# Side-chain replacements in a minibinder against a Bacteroidota ABC transporter-related protein

The target was an ABC transporter-related protein from Bacteroidota, possibly a single domain of it.

Target sequence: MIIADQISKHFDGVEAVTDVSFRVGEGETMVLLGTSGCGKTTTLKMLNRLIEATSGRIEIGGKNITEEKPEILRRSIGYVSQNNGLFPHYTVAENIAVVPRLLNWQSGHIQEHTARWLEQLKLPAHFTGKYPAELSGGQQQRVAIARALIANPPVLLLDEPFGALDPVTRTSVRKDFAELPALQQTTIVLVTHDVQEALQMGDHICLMDKGRVVQQGTPGDLLLRPVNEFVHAFIGQQVADISRIYERIKAQE

Starting binder sequence: GKETTTAKPGDGLEVEVEVEGNEVTVTIRQNGKVVEETVEISDEMDLYEIVQKIAVKILKILSEEFGISPESPFFDYQFYVFQAFDLMMRYR

A model of the two together, with the target as the first chain:
């Protein structure tokens, strides 16, 4: 369970996030959706205490995140970023092993779990010895996902995890991610500007604009029951464009 | 002795981290501006705590002294975690 309660952040008088509240149930996915500068990335980084909230309260697992050493908090949080962050001088296996080594796992245990995660993310077993430069962007992102999940964190934070991928690769990686068995037990916050990702991946969606929540709810709530014209235009444009193209092609038959 | 690592994440930034004994020195340079700060470590801290403390110190300097926005691609926690990890693995 993640609870954000009236959190705000400002930098020298500029409010990046204002009065944001949401809850993420255990094993559920919350999508923070919006354009660049809407506050979604700043909000995500406050959950990981990479940025301290100016006001409000954040609870993870029933504890206020300020009541624990940040280092202890972050041991229970997996993190995936858009720039996959693979270390170029480390092999695939070495990149995945960083957190387990920091946690003092035995090497055999690391090897066993690395092999299992590569299989689930549909990477060949022989990739363990390859370097990031030998992989496609999609393969690199699959490695970054394995790295974030290998220690079985109860919370996973994803910052535009598919945003650097071409559309075909993005769909493939996103699908394989969504099918991972571990996600059934993982509480997820995903930041994206991609309406399709939000509608497909979110149990709940929090649409943000100018540092504030405009509407939150299920995919159906935002798609079928938008609270105002901004939500309707932002969400509905994707469906309307596809529907219009379909009807045009169908009429030409 | 001591160990040093230098990373160039982009935008003219240079991030240097040096460990000697129980003191870690972070030096960040951009466009002629230089900021140097220290991080104290101890034998009671495990490697995970040390690596995170260094990474967060780098992010704090980038934000407060160089104006790097949390939205910036150069505000990259994972990158600095790996820089600090690599340094400490070579030191120990």
């Amino acid at each position: 369970m993640i609870i954000a309660d009236q959190i705000s952040k400002h930098f020298d008088g500029v409010e990046a996030v204002t009065d944001v509240s949401f809850r993420v149930g255990e094993g559920e996915t919350m999508v923070l959706l919006g354009t660049s500068g809407c506050g979604k990335t700043t909000t995500l980084k406050m959950l990981n205490r990479l940025i301290e909230a100016t006001s409000g309260r954040i609870e993870i697992g029933g504890k206020n995140i300020t009541e624990e050493k940040p280092e202890i908090l972050r041991r229970s949080i997996g993190y995936v970023s858009q720039n996959n962050g693979l270390f170029p001088h480390y092999t695939v296996a070495e990149n995945i092993a960083v957190v387990p080594r920091l946690l003092n796992w035995q090497s055999g245990h690391i090897q066993e779990h690395t092999a299992r995660w590569l299989e689930q993310l549909k990477l060949p077993a022989h990739f363990t010895g390859k370097y990031p430069a030998e992989l496609s962007g999609g393969q690199q992102q699959r490695v970054a996902i394995a790295r974030a999940l290998i220690a079985n964190p109860p919370v996973l934070l994803l910052d535009e995890p598919f945003g650097a991928l071409d559309p075909v690769t993005r769909t493939s990686v996103r699908k394989d991610f969504a099918e991972l068995p571990a996600l059934q037990q993982t509480t997820i916050v995903l930041v994206t500007h991609d309406v399709q990702e939000a509608l497909q991946m979110g149990d709940h969606i929090c649409l943000m604009d100018k540092g504030r929540v405009v509407q939150q709810g299920t995919p159906g709530d935002l798609l079928l029951r938008p609270v105002n014209e901004f939500v309707h235009a932002f969400i509905g444009q994707q469906v309307a464009d596809i529907s219009r193209i379909y009807e045009r092609i169908k009429a030409q038959e | 002795g001591k160990e040093t690592t230098t990373a160039k994440p982009g935008d003219g930034l240079e991030v240097e981290v040096e460990v000697e004994g129980n003191e870690v020195t972070v030096t960040i340079r951009q466009n002629g501006k230089v900021v140097e700060e220290t991080v104290e470590i101890s034998d009671e801290m495990d490697l995970y705590e040390i690596v995170q403390k260094i990474a967060v110190k780098i992010l704090k300097i980038l934000s407060e002294e160089f104006g790097i926005s949390p939205e910036s691609p150069f505000f990259d926690y994972q990158f600095y975690v790996f820089q600090a990890f690599d340094l400490m693995m070579r030191y120990r």

All structures and binding effects described here were predicted by computation, and none was measured.

Round 1. The starting design, the first reference, received E36K and K53R. Binder Glu36, in strand 4, had no steady target contact, and Lys53, in helix 1, only grazed target Glu71. Predicted affinity increased, and the variant became the reference. Lys36 made no steady contact, whereas Arg53 formed a salt bridge with target Glu71 despite lying near the positive target Lys69. That bridge may have helped, but neither replacement was tested alone.

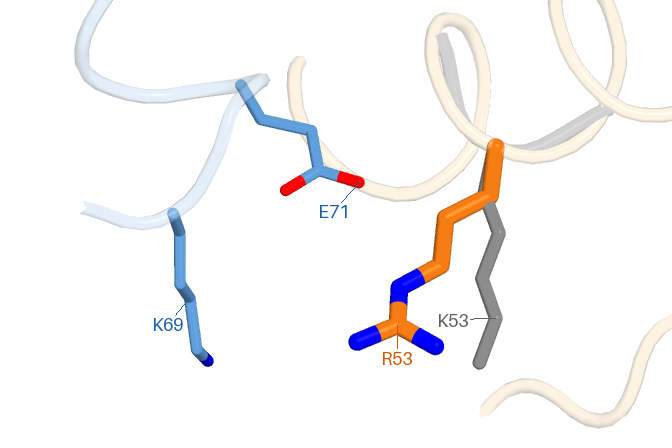
K53R beside target Lys69 and Glu71, with the old side chain in gray, the new one in orange and target residues in blue. Each close-up shows one of several predicted models, with close polar atoms joined by dashes; some don't hold up in repeat predictions, and the text doesn't count them.

Round 2. Y48E and F82T replaced two aromatic residues. Binder Tyr48, in helix 1, had packed against target Arg75, Leu102 and Leu103 and hydrogen-bonded to the target backbone. Phe82, in helix 2, had contacted target Phe87, Asn95, Val98 and Arg147. By the model, the variant was far less likely to bind, and it was dropped. It could not be placed reliably on the target. Lost nonpolar packing at either or both sites was the probable cause.

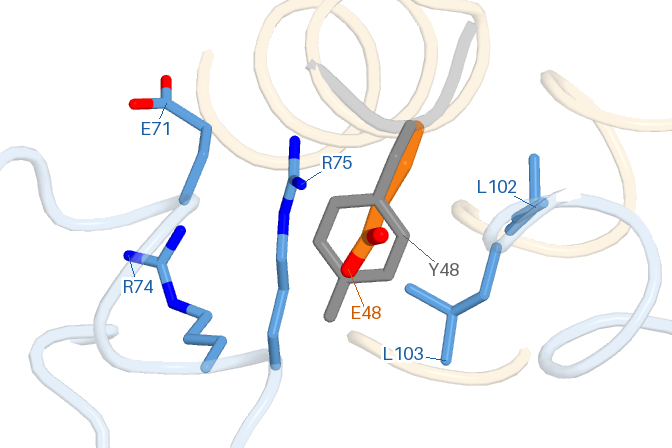
Y48E overlaid on the earlier design's pose, with target Glu71, Arg74, Arg75, Leu102 and Leu103.

Round 3. V56Y enlarged a helix 1 residue that had only brushed target Arg74. The replacement was predicted to destabilize the complex and was not kept. Tyr56 packed against target Leu50, while target Arg74 lost its hydrogen bond with binder Gln52 and gained one with binder Tyr77. This rearrangement may have cost more than the added packing returned.

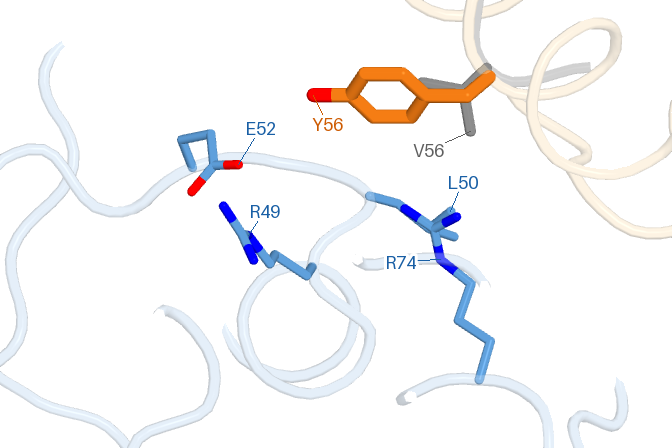
V56Y with target Arg49, Leu50, Glu52 and Arg74.

Round 4. V26I, R53K and F85Y were combined. Binder Val26, in strand 3, had no steady target contact, Arg53 had paired with target Glu71, and Phe85, in helix 2, had rested against target Tyr90, Val98, Arg101 and Leu102. Predicted affinity was essentially unchanged, so the reference stood. Neither Ile26 nor Lys53 steadily touched the target, and Tyr85 kept its predecessor's partners except Arg101. Tyrosine thus seemed tolerable, and the salt bridge dispensable, in this combination.

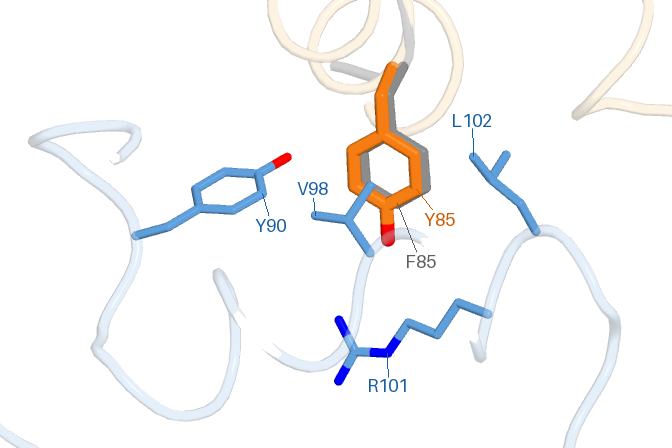
F85Y with target Tyr90, Val98, Arg101 and Leu102.

Round 5. Q52D altered a helix 1 residue that had packed against target Glu71 and hydrogen-bonded to target Arg74. It was predicted to stabilize the complex and was carried forward. Asp52 formed a salt bridge with target Arg74. This pairing probably outweighed the nearby negative charge of target Glu71, along with the loss of binder Tyr48's hydrogen bonds to the target backbone and of binder Glu49's bridge to target Lys69.

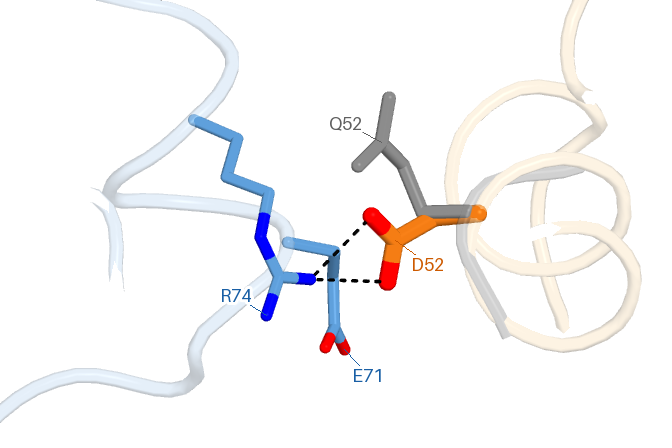
Q52D with target Glu71 and Arg74.

Round 6. V56Y was repeated on the new reference, where Val56 still made only marginal contact with target Arg74. The variant was about as likely to bind, by the model, and was not adopted. Tyr56 again reached target Leu50, but this time binder residue 52 kept its link to target Arg74. An aspartate may hold that arginine more firmly than a glutamine, which would explain the difference from round 3.

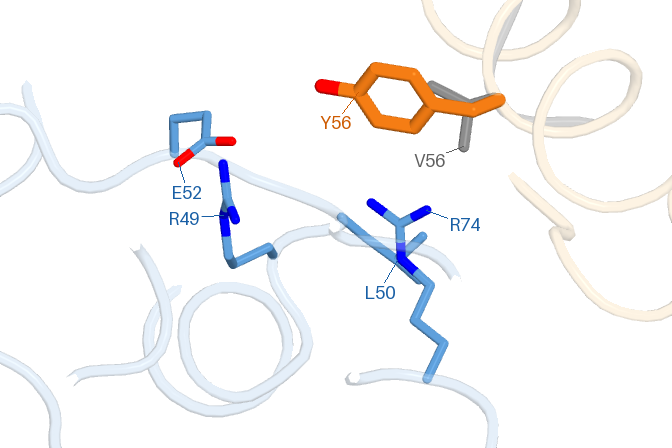
V56Y beside target Arg49, Leu50, Glu52 and Arg74.

Round 7. F85K put a flexible, positive side chain in place of the ring that lay against target Tyr90, Val98, Arg101 and Leu102. Predicted affinity decreased, and the reference was retained. Lys85 touched only target Val98 and Leu102. Lysine presumably covered this largely nonpolar patch less well, and its charge was a poor match for target Arg101.

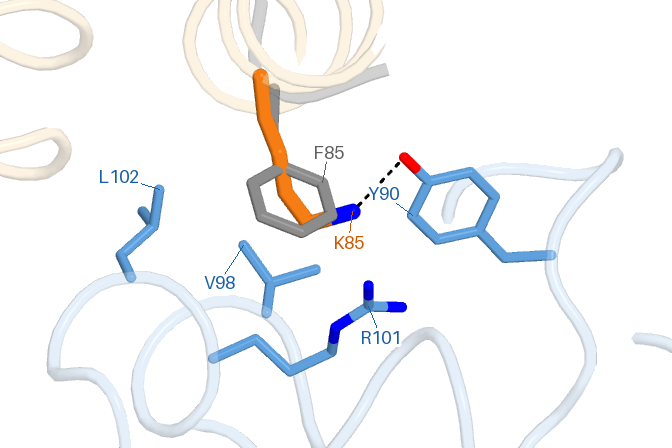
F85K with target Tyr90, Val98, Arg101 and Leu102.

Round 8. L47V was paired with Y77E. Binder Leu47, in helix 1, had contacted target Leu102, and Tyr77, in helix 2, had lain against target Leu50 and Arg74. A large decrease in predicted affinity followed, and both were discarded. Val47 still touched target Leu102, while Glu77 still touched target Leu50 and formed a salt bridge with target Arg74. These contacts did not explain the decrease, although the smaller side chains may have buried less nonpolar surface.

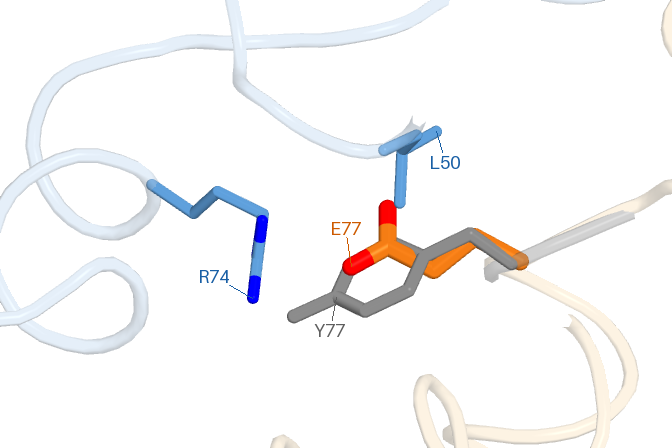
Y77E with target Leu50 and Arg74.

Round 9. E64K reversed the charge of a helix 1 residue with no lasting target contact. The predicted stability of the complex stayed about the same, and the replacement was left out. Lys64 found no steady partner either, suggesting that charge mattered little this far from the target.

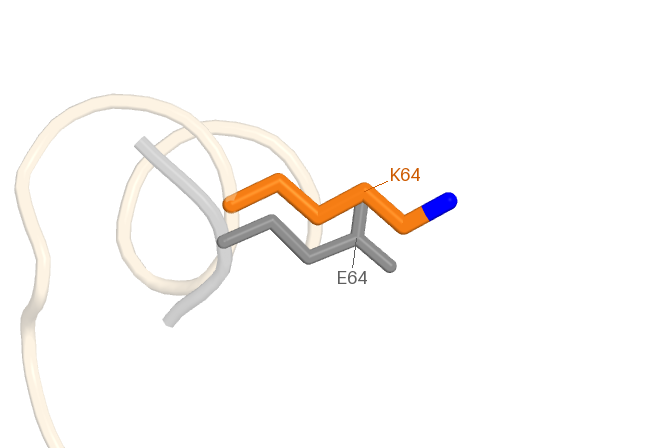
E64K, with no target residue near enough to be drawn.

Round 10. F85D and M89E placed two acids in helix 2. Binder Phe85 had covered target Tyr90, Val98, Arg101 and Leu102, and Met89 had scarcely reached target Arg101. The model made this variant less likely to bind, and it was set aside. Both acids formed salt bridges with target Arg101. Asp85 hydrogen-bonded to target Tyr90 but no longer contacted target Leu102, and binder Asp86 lost its own hydrogen bond to that tyrosine. The new charge pairs apparently could not make up for the ring's packing.

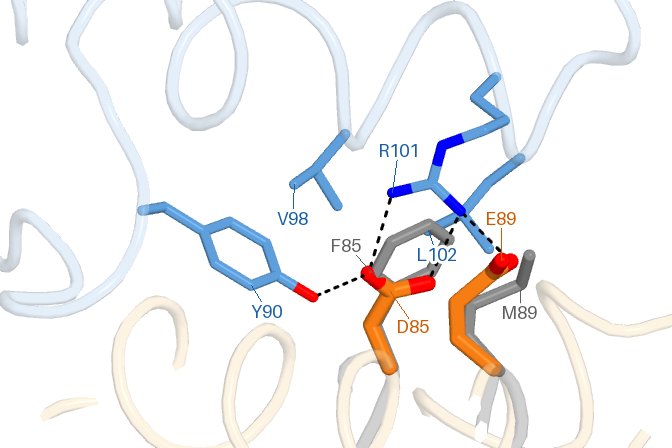
F85D and M89E with target Tyr90, Val98, Arg101 and Leu102.

Round 11. The replacements were P70E and F82Y. Binder Pro70, in a loop, had touched target Phe11 and Ile51, with a backbone hydrogen bond to target Lys45. Binder Phe82 had sat among target Phe87, Asn95, Val98 and Arg147. Predicted affinity hardly moved, and neither was kept. Both new residues preserved these contacts, and Tyr82 added hydrogen bonds to target Arg147 and the backbone of target Asn95. Those bonds may only have repaid the cost of removing water from the hydroxyl.

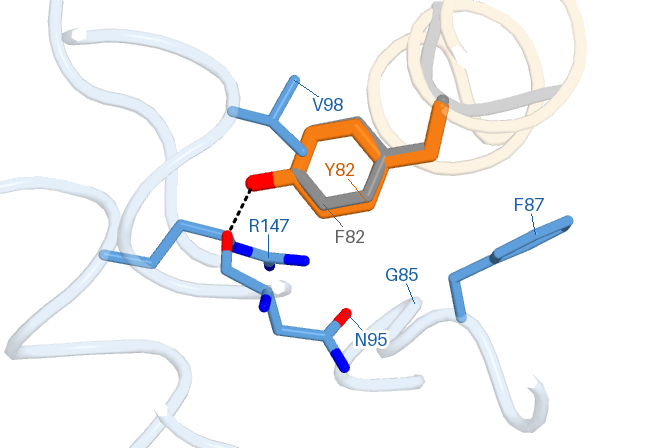
F82Y with target Gly85, Phe87, Asn95, Val98 and Arg147.

Round 12. L59M changed a helix 1 residue in glancing contact with target Leu50. It was predicted neither to stabilize nor to destabilize the complex appreciably, so the reference remained. Met59 packed more fully against target Leu50, a gain perhaps offset by the cost of ordering a more flexible side chain.

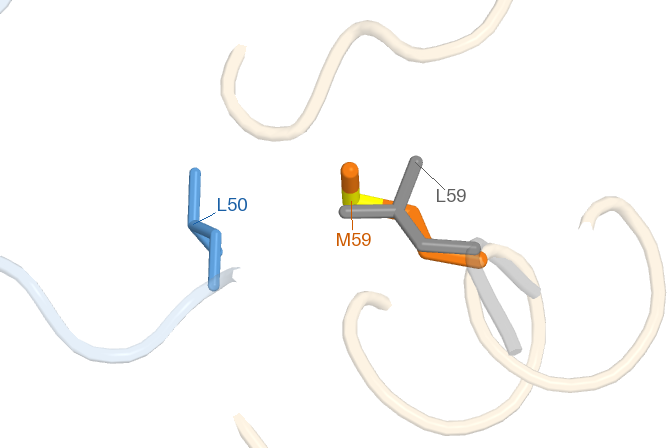
L59M with target Leu50.

Round 13. Q30R, Q78E and Q83L replaced three binder glutamines. Gln30, in strand 3, had no steady target contact, while in helix 2 Gln78 had touched target Tyr79 and Gln83 target Phe87. Predicted affinity increased, and all three entered the reference. Arg30 made no steady contact, Glu78 and Leu83 kept the same partners, and binder Glu71 traded a hydrogen bond to the backbone of target Gly37 for one to target Thr42. Leucine plausibly suited the target Phe87 ring better than glutamine, but no replacement could be credited individually.

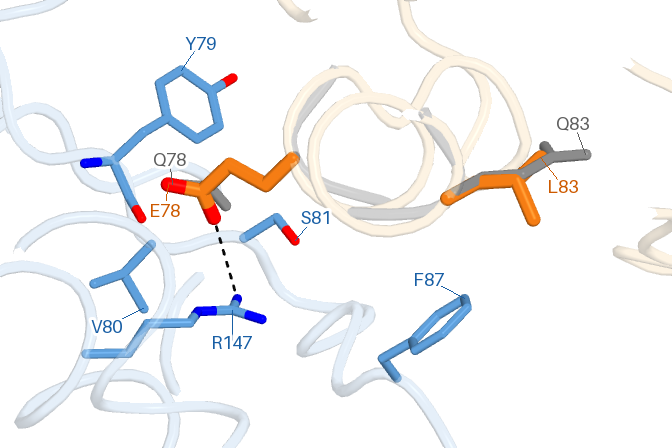
Q78E and Q83L with target Tyr79, Val80, Ser81, Phe87 and Arg147.

Round 14. V51I, F75V and L83I were made together. Binder Val51, in helix 1, had contacted target Leu102, and Leu83 had contacted target Phe87. The loop residue Phe75 had met target Lys45 through packing and a backbone hydrogen bond. The combination was predicted to destabilize the complex and was rejected. Ile51 kept its contact, but Val75 and Ile83 only skimmed their partners. Binder Phe79 also lost contact with target Phe87, and binder Phe82 with target Asn95. Looser packing around the branched Val75 and Ile83 was a likely cause, though their effects were not separated.

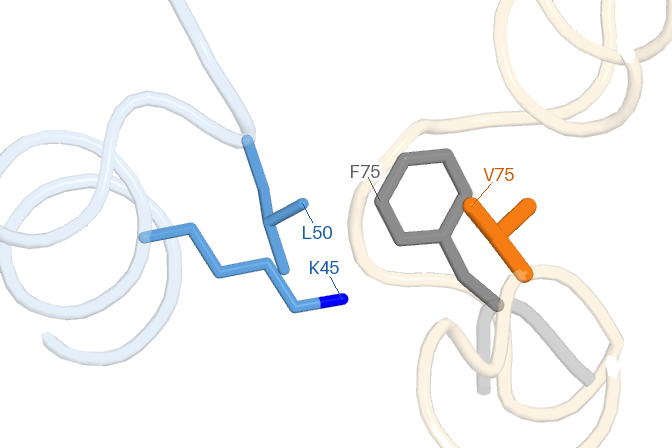
F75V with target Lys45 and Leu50.

Round 15. F85W enlarged the ring that faced target Tyr90, Val98, Arg101 and Leu102. Binding became less likely, by the model, and Phe85 was retained. Trp85 touched the same residues, but binder Leu83 no longer packed against target Phe87. The bulkier ring may have disturbed the seating of helix 2.

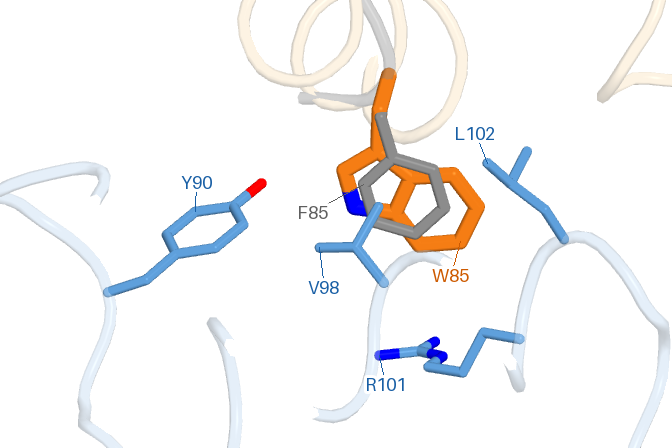
F85W with target Tyr90, Val98, Arg101 and Leu102.

The best design was the reference from round 13, carrying Q30R, E36K, Q52D, K53R, Q78E and Q83L. By the model, it was far more likely to bind than the starting design, and its interface was predicted with confidence.

Final binder sequence: GKETTTAKPGDGLEVEVEVEGNEVTVTIRRNGKVVKETVEISDEMDLYEIVDRIAVKILKILSEEFGISPESPFFDYEFYVFLAFDLMMRYR

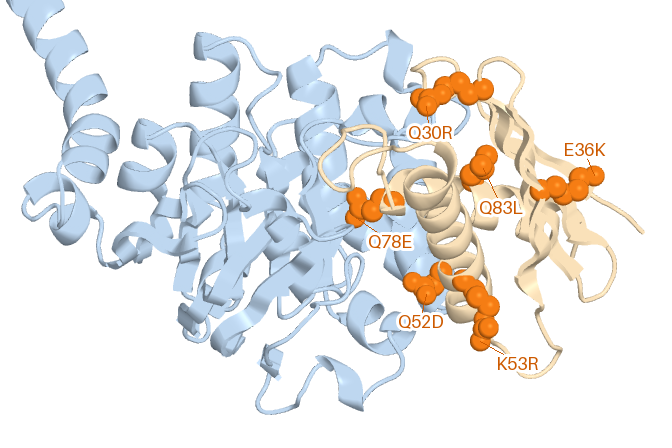
The final complex, with the target in pale blue, the binder in pale orange and side chains that differ from the start as orange spheres.

The predictions favored nonpolar packing from helix 2 onto target Phe87, Tyr90, Val98 and Leu102, supplied by binder Phe79, Phe82, Leu83 and Phe85, with Asp86 hydrogen-bonding to target Tyr90. Binder positions 82 and 85 suited phenylalanine and appeared to tolerate tyrosine. In helix 1, Leu47, Tyr48 and Val51 gathered around target Leu102, and Asp46 paired with target Arg75. Aspartate at binder position 52, facing target Arg74, gave the only predicted gain traced to a single replacement. Binder Pro70 and Phe75 held the loop against target Lys45, and binder Tyr77 covered target Leu50.

The predictions disfavored charge or a tryptophan-sized ring at binder position 85, as well as combinations that removed the rings at positions 48, 75, 77 or 82. Added salt bridges did not rescue variants that gave up aromatic packing, so the favored approach was to preserve those rings and match the target's charges around them.